Interviewer: The target is a bacterial acyl-CoA thioesterase: MRPAPHLYRHRVRYADTDQMGVVYHARYLEWFEAARTEMLRDQGLPYKRLEEAGVSLPVIEAYCRYRFPVRYDDLVEVATQMGERSGLRFRLDYEVRVENDPALRIEGYTWHCYVGRHGRPIRPPAEFADFFERL

The starting minibinder is: QEEEREIFLRMLRSLLRYFQKEAKTSSGSESEAFKAMAEAASAALESLENSGDGDNPDFEVVFRFFFDFDF

A model of the two together, with the target as the first chain:
Amino acid sequence: MRPAPHLYRHRVRYADTDQMGVVYHARYLEWFEAARTEMLRDQGLPYKRLEEAGVSLPVIEAYCRYRFPVRYDDLVEVATQMGERSGLRFRLDYEVRVENDPALRIEGYTWHCYVGRHGRPIRPPAEFADFFERL
Amino acid sequence: QEEEREIFLRMLRSLLRYFQKEAKTSSGSESEAFKAMAEAASAALESLENSGDGDNPDFEVVFRFFFDFDF
């Protein structure tokens, strides 16, 4: 059974935009990162705990579909949810909206690999695998 | 709609320049991947410019990341 998506919120600042008020493309990927980091923390597995166990979750692929732009002072809401699992990889899905507006602004995903010490793909320890199964 | 389309054109131009820069400053398979991402961004930009009459000015991008895996 798939749990409800995790919500991460960010108020868009001038630092997020160029001189013409357009949000830098890298900010959307940074918002995805913040959203998944907080989702893991809120569900009991902060990234620091994974790191201490020698496990990292690098992004191997990211996808964004930009349907409507976001602007300065929008309250961005990033909904994050576990998607497909495949071998030593898993996908997180993202939907970006602005508070009080149901229009989907950006949708995307990130594919991750479980990587251990020395930089090799691994199966995560059973404790972490059980956690990711419950996402 | 016209303002949203202009925003997306600016974003896509910025992405294209980024991919082109990364292709020039990297080598081997990483450079070839950035070239492919630049080609896709260029095609998306052309499509967005030529479909200005369209109702939905969206676009999509795939980013690929590279790791040295120790086998």

Where do they meet?

Designer: The binder's first helix lies against target Val22, His25, Tyr28 and Tyr66 through Pro69. Its strand pairs with target Ala62, Cys64 and Tyr66, and its tail reaches target Pro58, Val115 and Pro121. All structures and binding effects here are computed, not measured.

Interviewer: What about a first step with asparagine in place of the binder's Phe8 and valine in place of Tyr18?

Designer: That is predicted to weaken binding. Asparagine hydrogen-bonds to the backbone of target Arg67 but gives up the ring's packing along target Tyr66 through Pro69, while valine hardly reaches target His25.

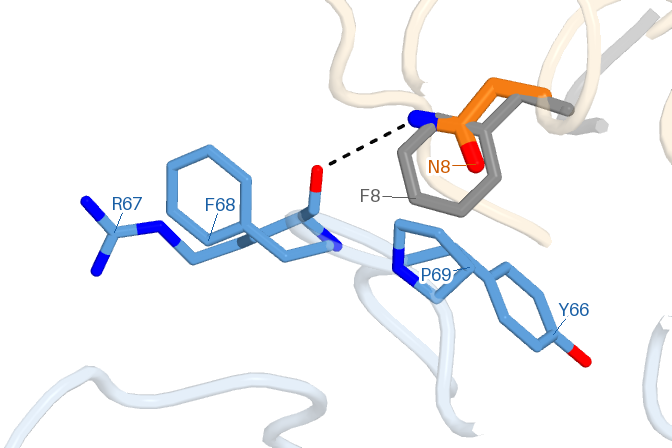
Asparagine (orange) in place of Phe8 (gray), beside target Tyr66 through Pro69 (blue). In every panel, a dashed line is a polar contact in that particular model; a bond that most other predictions lack is treated as absent in the text.

Interviewer: Arginine in place of Glu4, with glutamine in place of Asp58?

Designer: This variant is predicted to bind far worse, with no reliable pose. Asp58 forms a salt bridge with target Arg65, which neutral glutamine cannot do, and arginine may be unwelcome near target Arg71.

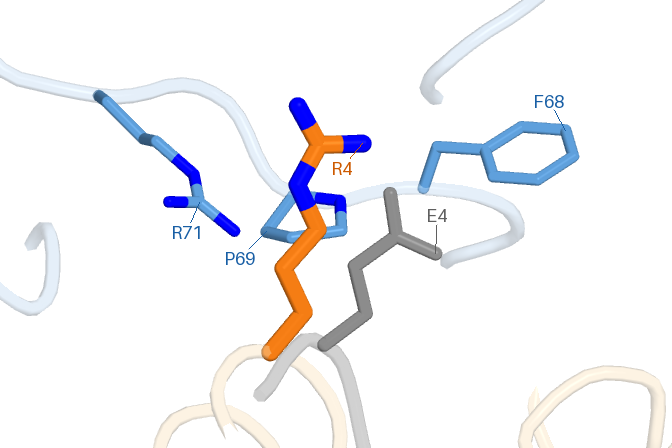
Arginine in place of Glu4, overlaid on the earlier pose near target Phe68, Pro69 and Arg71.

Interviewer: Threonine in place of Ile7, and arginine in place of Asp58?

Designer: Binding is predicted to weaken greatly. The placement is uncertain, but threonine plausibly covers target Val22 and Pro69 less well, and arginine would face a like charge in target Arg65.

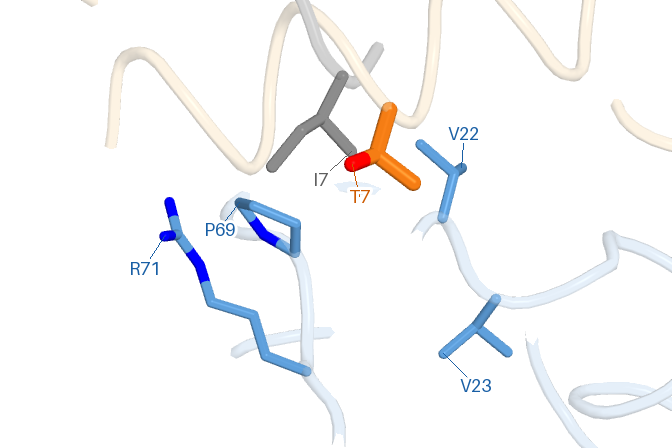
Threonine in place of Ile7, overlaid on the earlier pose near target Val22 and Pro69.

Interviewer: What of methionine in place of both Leu15 and Val61?

Designer: The pair is predicted to strengthen binding, making this the incumbent, the best design so far. Met15 still touches target His25. Met61 keeps the backbone hydrogen bond to target Cys64, and its longer side chain reaches target Tyr66. Either edit could be responsible.

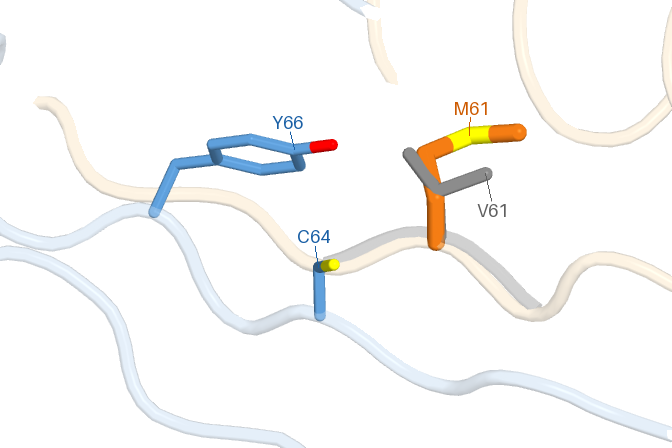
Methionine in place of Val61, beside target Cys64 and Tyr66.

Interviewer: Valine in place of Phe8, plus arginine in place of Phe19?

Designer: They are predicted to diminish binding sharply, leaving no trustworthy pose. Valine is probably too small to span target Tyr66 through Pro69. Phe19 only grazes target His25, though a charge there might disturb the binder's fold.

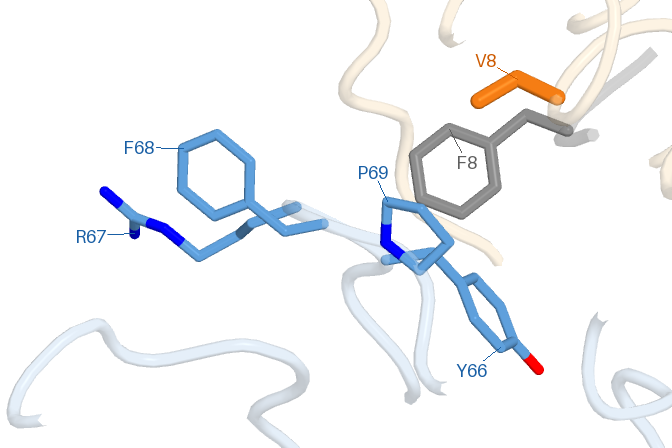
Valine in place of Phe8, beside target Tyr66 through Pro69.

Interviewer: And tryptophan in place of Phe8, with leucine in place of Phe65?

Designer: This design is predicted to bind better and becomes the incumbent. Tryptophan lays a broader ring on the same target stretch, Tyr66 through Pro69. Leucine retains contact with target Val59 and the backbone bond to target Ile60, while shedding packing against target Ile60 and Glu61.

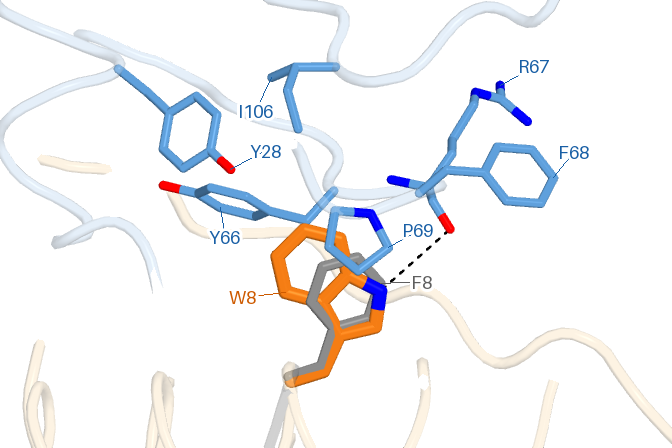
Tryptophan in place of Phe8, among target Tyr28, Tyr66 through Pro69, and Ile106.

Interviewer: Lysine in place of Phe34, and phenylalanine in place of Leu65?

Designer: That step is predicted to weaken binding. Phenylalanine regains packing on target Ile60, so the contacts don't explain it. Position 34 has no steady target contact with either residue; lysine there may unsettle the binder itself.

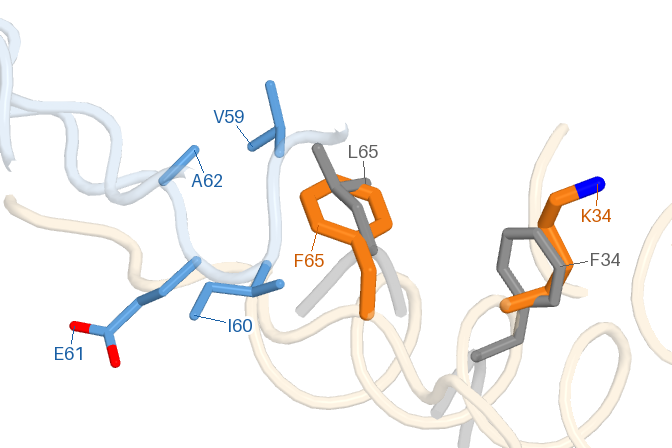
Phenylalanine in place of Leu65 and lysine in place of Phe34, with target Val59 through Ala62.

Interviewer: How about lysine in place of Met15 and proline in place of Asp58?

Designer: It is predicted to bind much worse, and no dependable pose emerges. Lysine would bring charge where methionine rests against target His25 and Tyr66, and proline cannot keep the salt bridge to target Arg65.

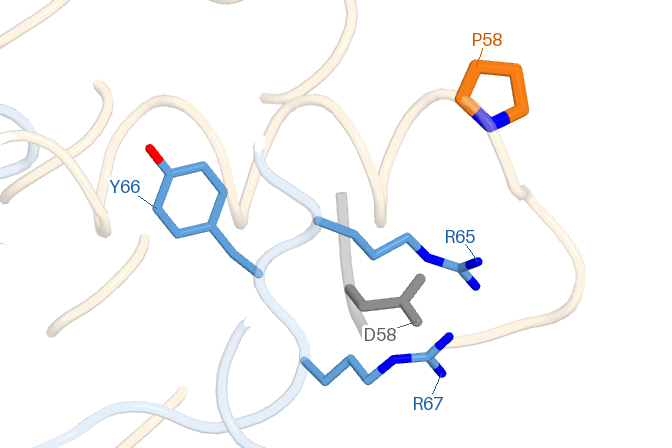
Proline in place of Asp58, overlaid on the earlier pose near target Arg65 through Arg67.

Interviewer: Tyrosine in place of Trp8, with leucine in place of Met61?

Designer: Together they are predicted to diminish binding greatly. Both outgoing residues contact target Tyr66, so a smaller, hydroxyl-bearing ring and a branched chain may fit poorly around it. Without a credible pose, that remains a guess.

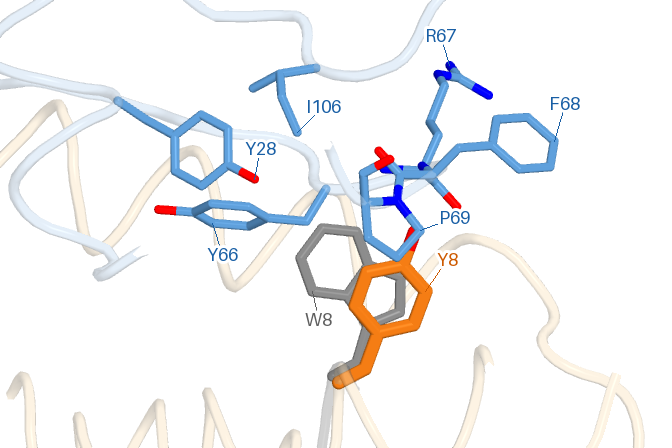
Tyrosine in place of Trp8, overlaid on the earlier pose near target Tyr28 and Tyr66 through Pro69.

Interviewer: Tyrosine in place of Glu4, and tryptophan in place of Leu65?

Designer: Predicted binding is about unchanged, so the incumbent stays. Tyrosine adds contact with target Phe68, and tryptophan with target Glu61 and Ala62. Touching more of the target brings no evident gain here.

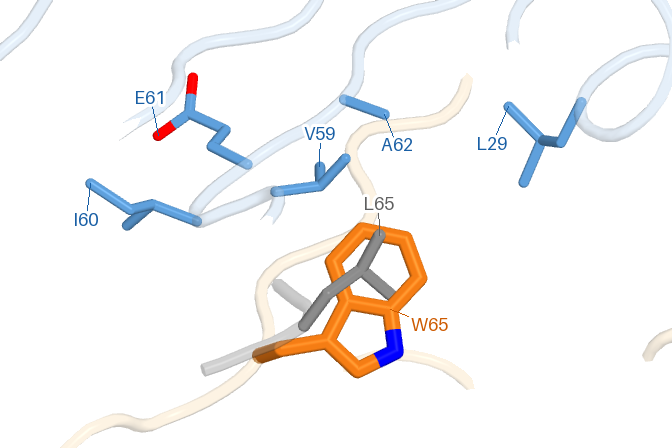
Tryptophan in place of Leu65, beside target Leu29 and Val59 through Ala62.

Interviewer: What about isoleucine in place of both Glu60 and Phe69?

Designer: Binding is predicted to hold roughly level, and neither edit is kept. Position 60 loses its hydrogen bond to target Tyr63 but still lies against it. Position 69 keeps target Pro121 while losing target Pro58, Cys113 and Val115. Those lost contacts seem dispensable, unless the edits offset each other.

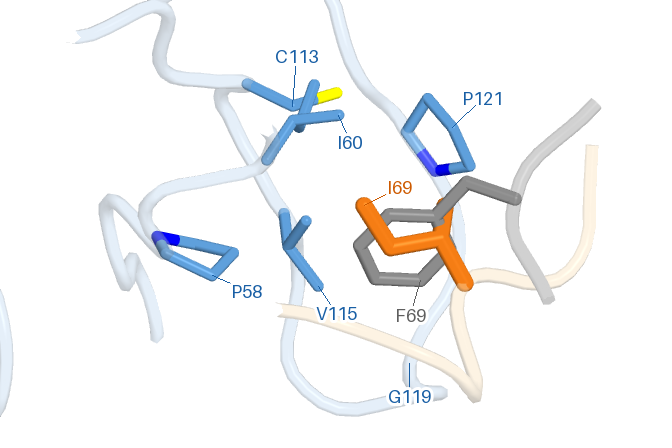
Isoleucine in place of Phe69, near target Pro58, Cys113, Val115 and Pro121.

Interviewer: Glutamate in place of Asn56, plus tyrosine in place of Phe69?

Designer: This pair is predicted to bind far worse, with its placement unresolved. Asn56 hydrogen-bonds to the backbone of target Arg67, and glutamate's side chain lacks a donor. Tyrosine may also push a hydroxyl into the nonpolar patch around target Val115.

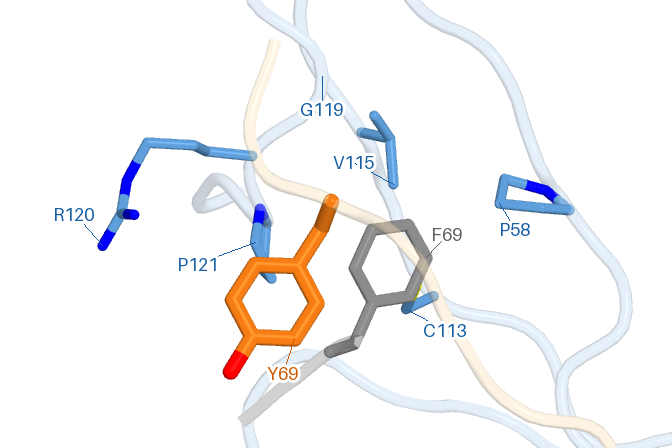
Tyrosine in place of Phe69, overlaid on the earlier pose near target Pro58, Val115 and Pro121.

Interviewer: Leucine in place of Met11, and tyrosine in place of Asp58?

Designer: They are predicted to weaken binding severely, giving no convincing pose. Flexible Met11 nestles among target His25, Tyr28 and Tyr66, where leucine may fit badly. Tyrosine removes the charge that pairs with target Arg65.

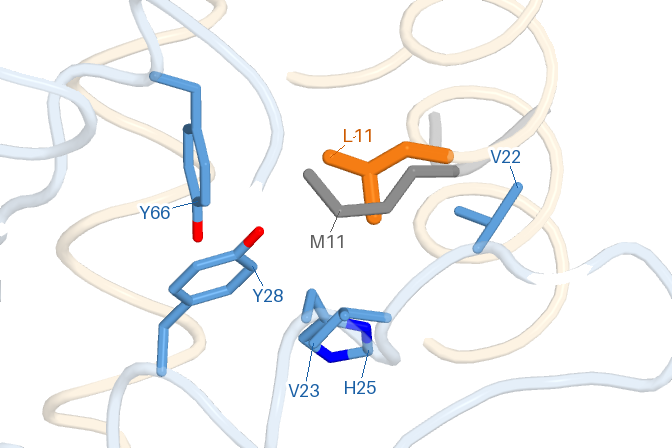
Leucine in place of Met11, overlaid on the earlier pose near target His25, Tyr28 and Tyr66.

Interviewer: Tyrosine in place of Glu4, with glutamine in place of Met15?

Designer: Binding is predicted to diminish steeply, and the pose is unreliable. The same tyrosine appeared in a neutral step, so suspicion falls on polar glutamine replacing methionine against target His25 and Tyr66.

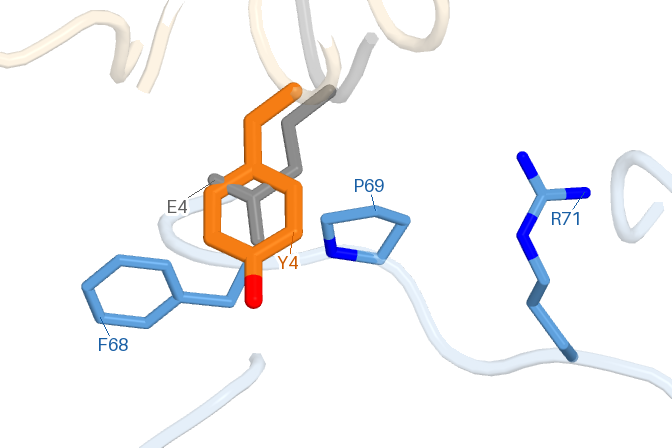
Tyrosine in place of Glu4, beside target Phe68, Pro69 and Arg71.

Interviewer: Glutamate in place of Asp58, and tyrosine in place of Phe66?

Designer: This step is predicted to boost binding and gives the new incumbent. Glutamate preserves the salt bridge to target Arg65 with a longer reach, and the binder's new Tyr66 sits on target Pro58 as phenylalanine did. Binder Glu4 gains contact with target Phe68, but neither edit can be credited alone.

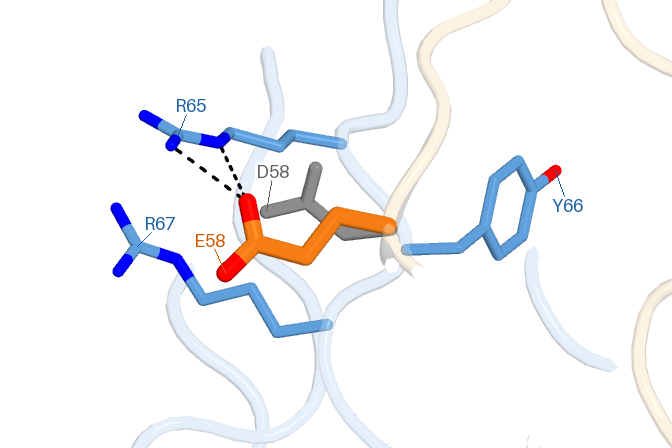
Glutamate in place of Asp58, beside target Arg65 through Arg67.

Interviewer: Isoleucine in place of Val62, with phenylalanine in place of Leu65?

Designer: That variant is predicted to bind worse. Isoleucine keeps contact with target Glu61, phenylalanine adds packing on target Ile60, and salt bridges appear elsewhere, so the contacts offer no explanation. Both steps restoring Phe65 lose ground, which suggests leucine suits that position better.

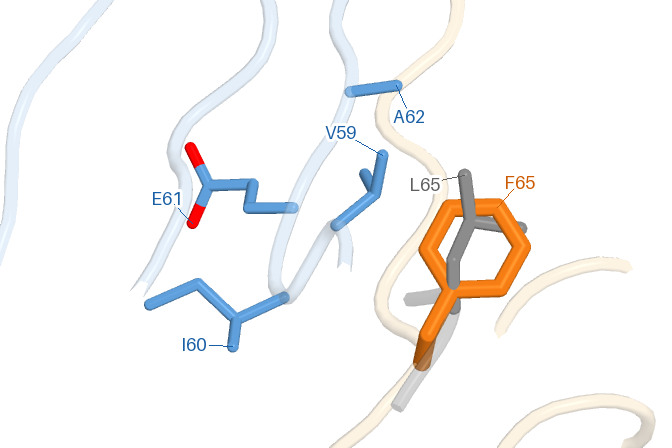
Phenylalanine in place of Leu65, beside target Val59 through Ala62.

Interviewer: Which design comes out best?

Designer: The incumbent carrying Trp8, Met15, Glu58, Met61, Leu65 and Tyr66, which is predicted to bind far better than the start, with a confidently modelled interface. Its sequence is: QEEEREIWLRMLRSMLRYFQKEAKTSSGSESEAFKAMAEAASAALESLENSGDGDNPEFEMVFRLYFDFDF

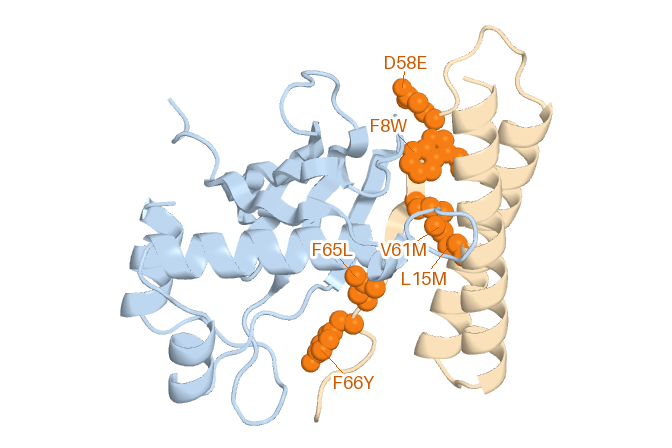
The final complex, with the target pale blue, the binder pale orange and the changed side chains as orange spheres.

Interviewer: So what does this target want from a binder?

Designer: The predictions favor a strand, binder residues 59 to 63, paired backbone to backbone with the target's, and hydrophobic packing around target Tyr66 and His25. That means a large aromatic at binder position 8, with tryptophan in the best design, and flexible methionines at 11, 15 and 61. They also favor an acid at 58 facing target Arg65, asparagine at 56, leucine at 65, an aromatic at 66 and a nonpolar side chain at 69.

The things to avoid are small or polar residues at binder position 8, polar or charged ones at 15, and loss of the negative charge at 58: every variant lacking it is predicted to bind far worse. Because the edits come in pairs, each of these single-position preferences is an inference.